Mutations of a minibinder against a phage tail assembly chaperone

An arginine on one helix of the target offered a binder several kinds of contact at once. In the starting model it formed a hydrogen bond with a tyrosine, paired with a glutamate and packed against a phenylalanine. Around it lay hydrophobic side chains, bordered by acidic ones. The target was a tail assembly chaperone from an unclassified Caudoviricetes phage, possibly just one domain of it, and the binder was a helical protein of 87 residues. All structures and changes in binding described here were computed, and none was measured.

Target sequence: MAKFKEDQLIVVSNHPAIRSEYVGRRGIIKQVLPAVEGRTQTYIVDLFGRREEGINPNLALLGIYFREVEIELEDATEVPEKELTNIKALLKDIDTEIKDVQDAAHRLQKWGFVDQGTQASYAAGTYSRIRDRFVQALKEDGVDIEQ

Starting binder: MSKKKKKELNDIEAQAYLRLAYKIPEYLQKWKKDGDVSYRQFKRVLKFFKILLEEVEALVEDNPELKKAYKKKKKYFEEREKELEEL

Predicted structure:
């Protein structure tokens, strides 16, 4: 049984047989090739970063073959700090909007507009659930933003 | 709960989803303009956003205004996805 499946995020391992320009590059599994008796499992991987040095643009479009031992699932601890900062900025903006809606809901309820305040509270709850799902999806892709 | 009240709650949910849907492409554009983004970051955020849009489709089925807003945002999202694949 194959260790990886389509659409999983991977990183190219520091394996002796791998060209140095591929090591540490990240990508997504495009295809799990059929199993062949007596041979290691092989994958077609779409490597990210066409602007990055060392990848033939034509191969990046067609995907690159990797054996199972040459790749591993992306680890959140290896996510660049810049990407974490960008994602945290988005989450902070979402959190600010949640708080703004909650504050508006409280003011509406205090002023006697109970139905409108209840609807705003429901919207804030919906934003919070979406935010939590985004964080969980990041965690499943190996990015632990709330470590 | 009445069907009218359930529809009102669905509309509120859909509006919340759509409001966040406008934020994600704005951040992607900002990151791309600033040169602070990789393909992986784009694909990661776009994947999550596609999932959200699929959920919105069911919520807006009975609301023509929200369905129109959803289609516009979906088109905008698909354009951002094309830009990612061209990188």
């Amino acid at each position: 049984m194959a260790k990886f499946k389509e659409d999983q995020l991977i990183v190219v391992s520091n394996h002796p047989a791998i060209r140095s320009e591929y090591v540490g590059r990240r990508g997504i599994i495009k295809q799990v090739l059929p199993a062949v008796e007596g041979r290691t499992q092989t994958y077609i991987v779409d490597l990210f970063g066409r602007r990055e040095e060392g990848i033939n643009p034509n191969l990046a479009l067609l995907g690159i073959y990797f054996r199972e031992v040459e790749i591993e699932l992306e680890d959140a601890t290896e996510v660049p700090e810049k990407e974490l900062t960008n994602i945290k900025a988005l989450l902070k903006d979402i959190d600010t909007e949640i708080k703004d809606v909650q504050d508006a809901a409280h003011r509406l309820q205090k002023w006697g507009f109970v139905d409108q305040g209840t609807q705003a509270s429901y919207a804030a709850g919906t934003y919070s659930r979406i935010r939590d799902r985004f964080v969980q999806a990041l965690k499943e892709d190996g990015v632990d933003i709330e470590q | 709960m009445s069907k009218k009240k359930k529809k009102e709650l669905n509309d509120i949910e859909a509006q919340a989803y759509l409001r966040l849907a406008y934020k994600i492409p704005e951040y992607l554009q900002k990151w791309k303009k600033d040169g602070d983004v990789s393909y992986r970051q784009f694909k990661r955020v776009l994947k999550f956003f596609k999932i959200l849009l699929e959920e919105v489709e069911a919520l807006v089925e009975d609301n023509p205004e929200l369905k129109k807003a959803y289609k516009k945002k979906k088109k905008y999202f698909e354009e951002r996805e094309k830009e990612l694949e061209e990188l």

The binder's first helix lay along target Tyr122, Thr126, Tyr127 and Ile130 and continued past Glu97, Asp93 and Leu90, while its second helix met the arginine, Arg133. Each candidate was compared with the parent sequence, the best design up to that point. Mutations always refer to the binder.

Lys23Glu with Leu87Val gave a predicted loss, and the complex could not be modelled reliably. On the first helix, Lys23 had formed salt bridges with target Asp93 and Glu97, so a glutamate would probably be repelled. The binder's terminal Leu87 had only grazed target Arg51 and seemed less likely to matter.

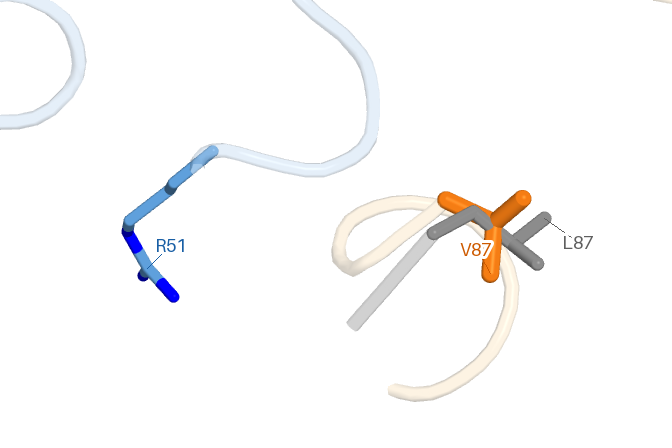
Leu87Val near target Arg51, with the old side chain in gray, the new one in orange and the target in blue. Only one of the repeated predictions is pictured each time, with dashes for its possible hydrogen bonds; the description keeps to bonds found in a majority of the models.

Tyr17Trp and Arg19Gln, both on the first helix, were together predicted to bind worse, with no dependable pose. Tyr17 had packed on target Thr126 and Ile130 and hydrogen-bonded to Arg133, while Arg19 had paired with target Glu97 and rested on Tyr127. Tryptophan lacks the hydroxyl and glutamine the charge, so either could have been responsible.

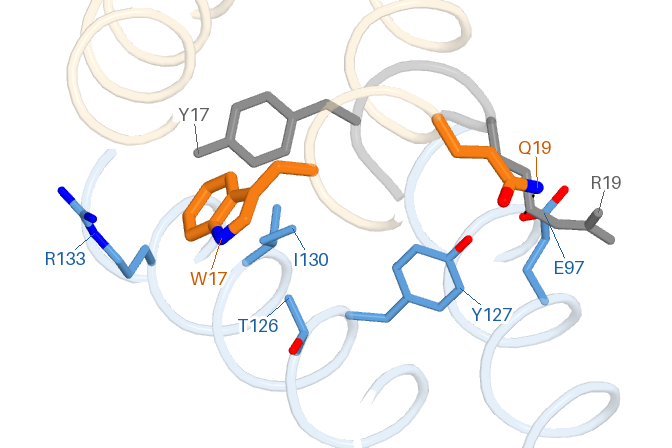
Tyr17Trp and Arg19Gln with target Glu97, Thr126, Tyr127, Ile130 and Arg133.

The pairing of Arg19Lys with Phe48Asn was computed to be unfavorable, and its placement was uncertain. Lysine kept the charge at position 19. Asparagine, however, removed a second-helix ring that had packed on target Arg133 and Phe134, and a small polar amide would cover that surface poorly.

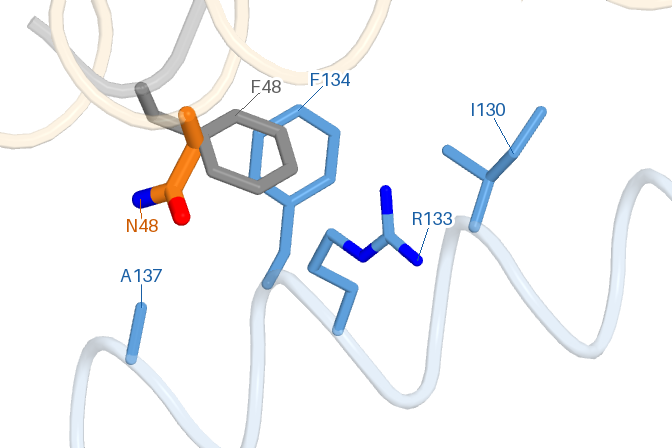
Phe48Asn beside target Ile130, Arg133, Phe134 and Ala137.

Glu13Asp combined with Tyr17Trp produced a predicted loss and no trustworthy model. Glu13, a helical turn before Tyr17, had packed on target Thr126, and aspartate shortened its reach. Both candidates carrying Trp17 had now fared worse, suggesting that the larger ring suited the space beside target Arg133 poorly.

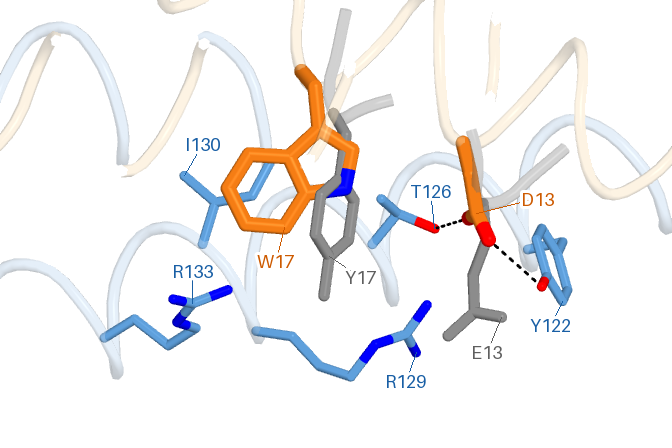
Glu13Asp and Tyr17Trp with target Tyr122, Thr126, Arg129, Ile130 and Arg133.

On the second helix, Arg40Asn and Leu52Ala led to a predicted loss, leaving the binding mode unresolved. Arg40 had made only glancing contact with the target's Phe48, whereas Leu52 had packed on target Ile130. Trimming the leucine to a methyl group may have left that hydrophobic residue poorly covered.

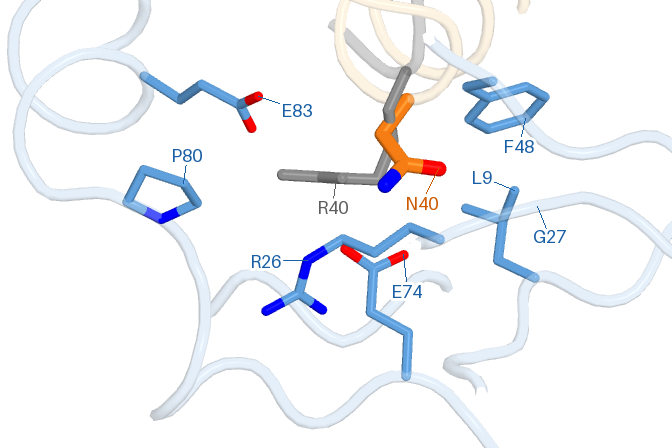
Arg40Asn laid onto the parent's pose, near target Arg26, Phe48, Glu74 and Glu83.

The candidate with Ala16Lys and Glu55Asp was predicted to bind far worse and could not be placed with confidence. Ala16, on the first helix, had sat against target Thr126 and Tyr127, where a long charged side chain would probably be crowded. On the second helix, shortening Glu55 may also have strained its salt bridge with target Arg133.

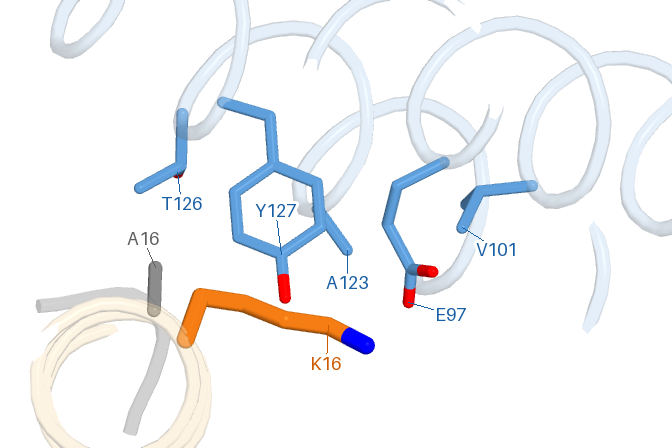
Ala16Lys among target Glu97, Ala123, Thr126 and Tyr127.

Lys47Arg with Glu86Arg left predicted binding about the same. Neither original residue had held a steady contact. On the second helix, Arg47 gained a salt bridge with target Asp141, while Arg86, on the third, stayed out of the interface. Elsewhere, binder Arg40 picked up target Glu74, and binder Trp31 lost target Leu90. The new ion pair brought no net benefit, and the parent sequence was retained.

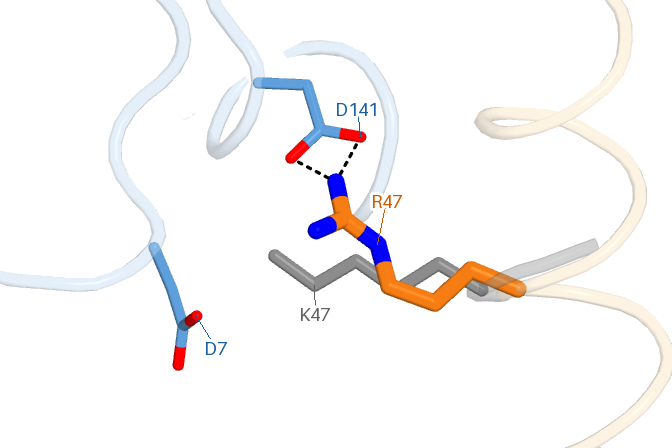
Lys47Arg with target Asp7 and Asp141.

For Glu13Met with Phe48Tyr, the result was a large predicted loss without a credible pose. Methionine removed the carboxylate beside target Thr126, and tyrosine added a hydroxyl to the ring lying on target Arg133 and Phe134. Burying a hydroxyl without a partner is costly, although the two effects could not be separated.

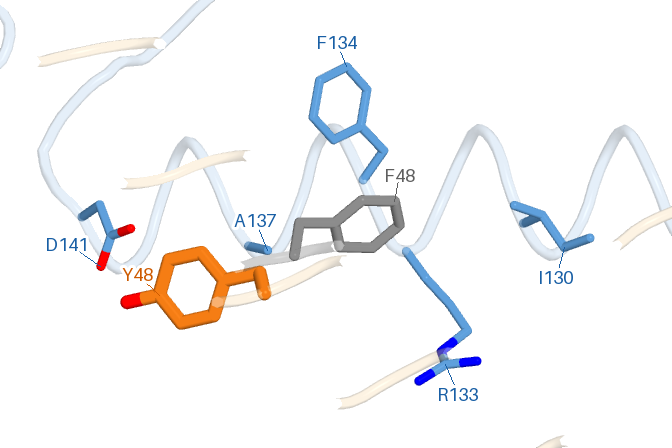
Phe48Tyr laid onto the parent's pose, with target Ile130, Arg133, Phe134 and Asp141.

Ile24Leu and Arg44Glu were jointly computed to be unfavorable, and no reliable arrangement emerged. Ile24, on the first helix, had packed on target Leu90, a fit that different branching could disturb. Arg44, on the second, had brushed target Leu138, Asp141 and Val143, so glutamate probably brought like charges together.

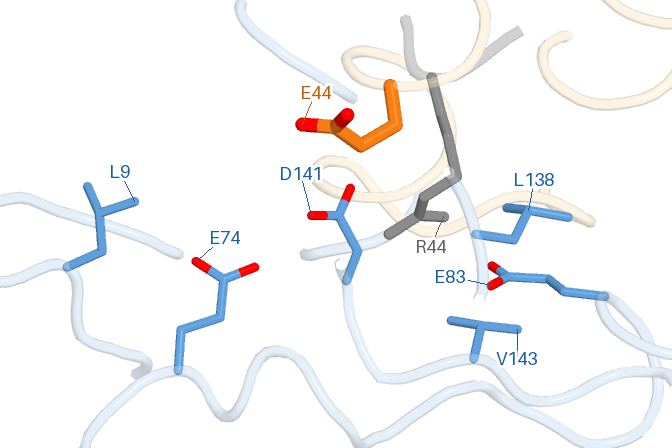
Arg44Glu near target Glu74, Glu83, Leu138, Asp141 and Val143.

Glu13Val with Leu87Ile gave a predicted loss, with the pose again in doubt. The terminal change was conservative and lay at the margin, near target Arg51. Valine was the likelier cause, since it offers target Thr126 no polar partner and is less suited to a helix than glutamate.

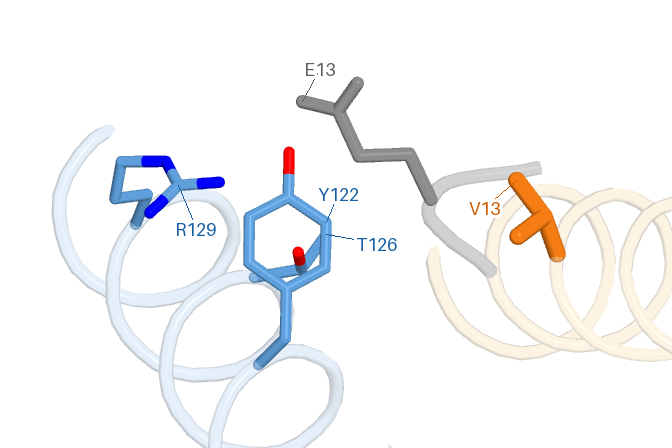
Glu13Val laid onto the parent's pose, beside target Tyr122, Thr126 and Arg129.

Glu13Asp with Leu87Asn made no appreciable difference to predicted binding and was not carried forward. Where Glu13 had packed on target Thr126, Asp13 packed on and hydrogen-bonded to both Tyr122 and Thr126. Asn87 made no steady contact, and binder Lys23 lost its salt bridge with target Glu97. Aspartate thus appeared tolerable, which pointed to Trp17 as the source of the earlier loss when those two were paired.

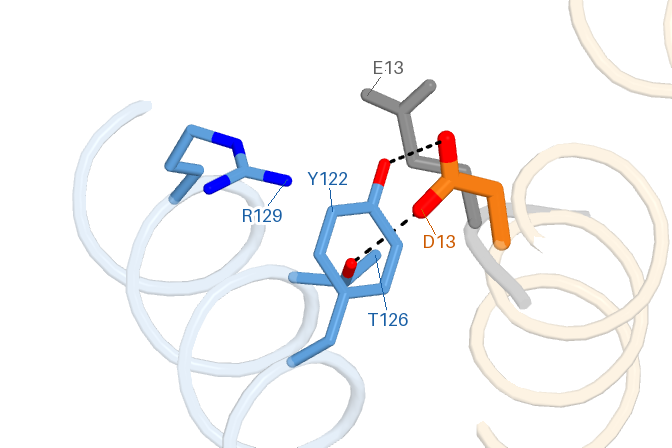
Glu13Asp with target Tyr122, Thr126 and Arg129.

Leu9Ile and Ile12Leu, an exchange of isomers early in the first helix, were predicted to bind worse and yielded no convincing complex. Leu9 had packed on target Tyr122, and Ile12 on target Gln119, Tyr122 and Ala123. Since hydrophobicity hardly changed, side-chain shape probably mattered at one or both positions.

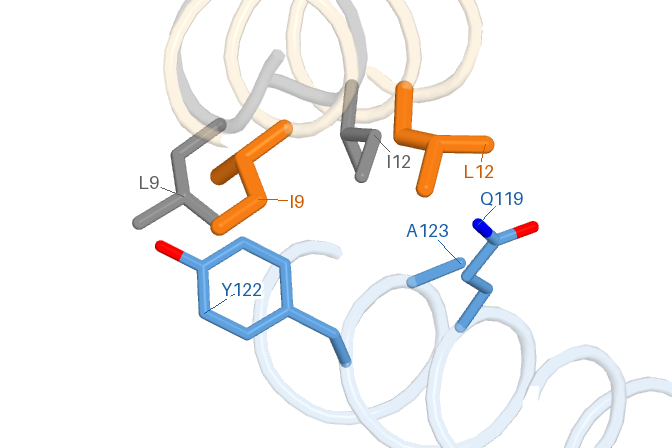
Leu9Ile and Ile12Leu against target Gln119, Tyr122 and Ala123.

Leu20Thr with Glu81Phe produced a large predicted gain and became the parent sequence. In the middle of the first helix, Leu20 had packed on target Ile94, Tyr127 and Ile130, and Thr20 kept only the isoleucines. Position 81, on the third helix, made no steady contact before or after. Binder Glu13 gained a hydrogen bond to target Tyr122 and binder Arg19 packed on Glu97, while binder Lys23 and Gln41 lost packing on target Glu97 and Glu83, respectively. These contacts did not readily explain so large a change. The smaller threonine may have let the helix settle, or Phe81 may have acted through the binder's fold, but neither was tested alone.

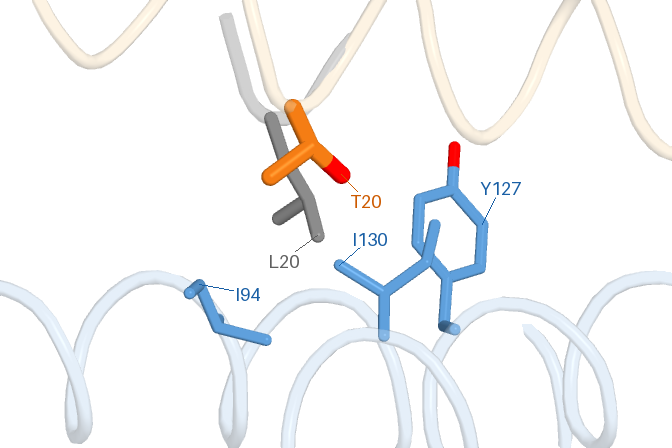
Leu20Thr with target Ile94, Tyr127 and Ile130.

Glu13Lys with Val37Asn was computed to be highly unfavorable. In the new parent, Glu13 had hydrogen-bonded to target Tyr122 and formed a salt bridge with Arg129. Lys13 kept only the packing on Thr126 and placed a positive charge near that arginine, a likely source of repulsion. In the loop after the first helix, Val37 had skimmed target Glu83 and Asn86, and Asn37 skimmed only Glu83. The binder also shifted, its Leu52 gaining target Ile130 as its Arg19 and Asp36 lost packing on target Tyr127 and Lys82.

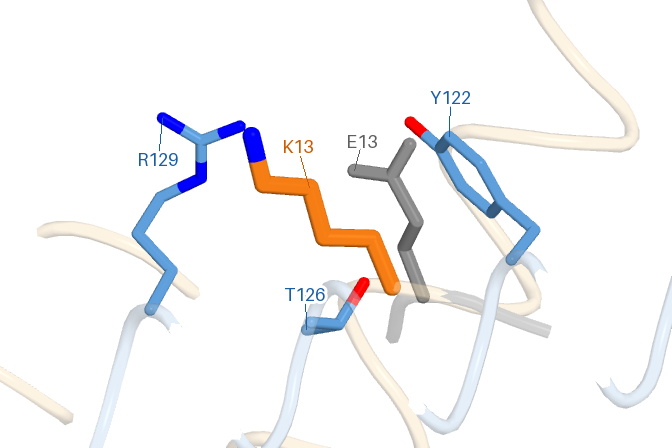
Glu13Lys beside target Tyr122, Thr126 and Arg129.

Ala16Ser and Lys23Thr brought a large predicted loss and an indeterminate pose. Serine put a hydroxyl where alanine had fitted against target Thr126 and Tyr127, and threonine could not replace the salt bridges to target Asp93 and Glu97. Both positions had now figured in repeated losses, though always alongside another mutation.

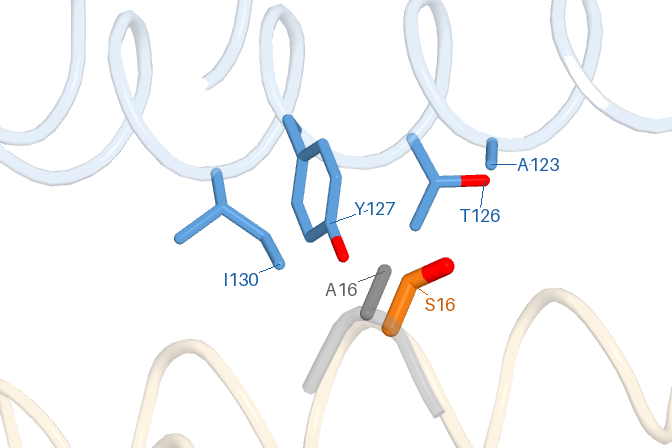
Ala16Ser with target Ala123, Thr126, Tyr127 and Ile130.

With Lys33Trp and Leu87Trp, predicted binding was essentially unchanged, and the parent sequence stood. Lys33, at the end of the first helix, had scarcely reached target Arg50. Trp33 made a backbone-to-backbone hydrogen bond with it and packed on target Pro57 and Asn58. Position 87, previously free, now packed on the target's Phe48. These added contacts were perhaps too peripheral to help.

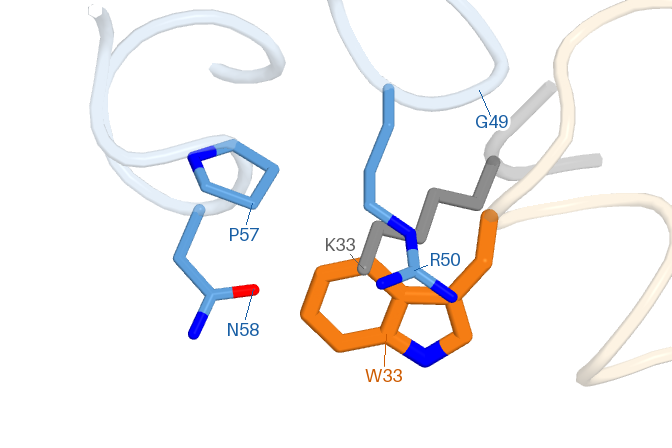
Lys33Trp with the parent laid onto the new pose, near target Gly49, Arg50, Pro57 and Asn58.

Tyr39Phe and Gln41Ile, at the start of the second helix, gave a predicted gain and were carried forward. Tyr39 had packed on target Ile28 and Phe48, whereas Phe39 packed on target Arg26 and Phe48. Ile41 kept the glutamine's contact with target Ile87 and added Val143. Nearby, binder Ser38 gained a hydrogen bond to target Glu74, and binder Asp36 moved its packing from target Lys82 to Asn86, while binder Arg19 lost packing on Glu97. Less polar side chains plausibly suited these largely hydrophobic neighbors, though the credit could not be divided.

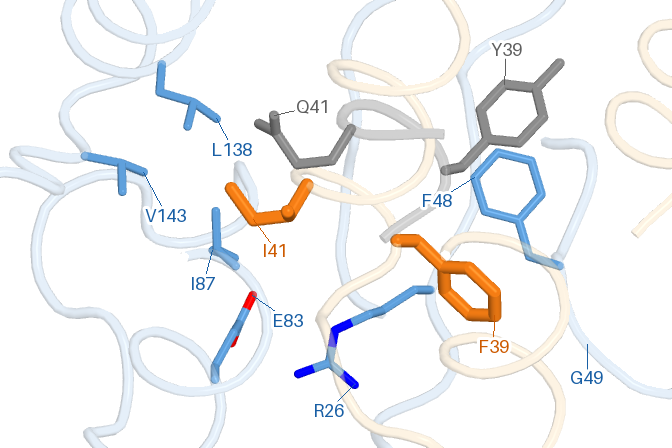
Tyr39Phe and Gln41Ile with target Arg26, Phe48, Ile87 and Val143.

This candidate was the best overall. Carrying Leu20Thr, Tyr39Phe, Gln41Ile and Glu81Phe, it was predicted to bind far better than the starting design, with a confidently modelled interface.

Final binder: MSKKKKKELNDIEAQAYLRTAYKIPEYLQKWKKDGDVSFRIFKRVLKFFKILLEEVEALVEDNPELKKAYKKKKKYFEERFKELEEL

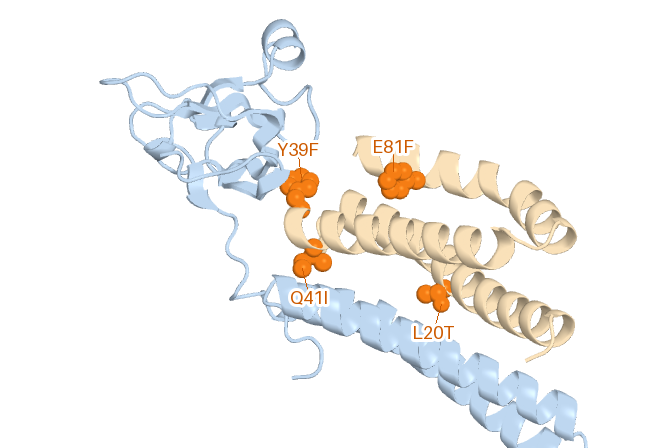
The final complex, with the target in pale blue, the binder in pale orange and the side chains that differ from the start as orange spheres.

Allowing for the fact that mutations came in pairs, the predictions favored a closely fitted first helix, with binder Leu9 and Ile12 on target Tyr122, a small Ala16 against Thr126 and Tyr127, and Thr20 against Ile94 and Ile130. They favored complementary charges along it: an acid at binder position 13 near target Arg129, and binder Arg19 and Lys23 facing target Asp93 and Glu97. Target Arg133 was best served by the binder's Tyr17, Phe48 and Glu55. Further along, binder Tyr27 and Trp31 covered target Leu90, and nonpolar side chains were preferred at binder positions 39 and 41, against target Phe48, Ile87 and Val143.

The predictions argued against reversing the charge at binder positions 13, 23 or 44, adding bulk or polarity at 16, enlarging the ring at 17 and making 48 more polar. Even exchanges between leucine and isoleucine called for caution, and extra contacts at the rim brought no computed benefit.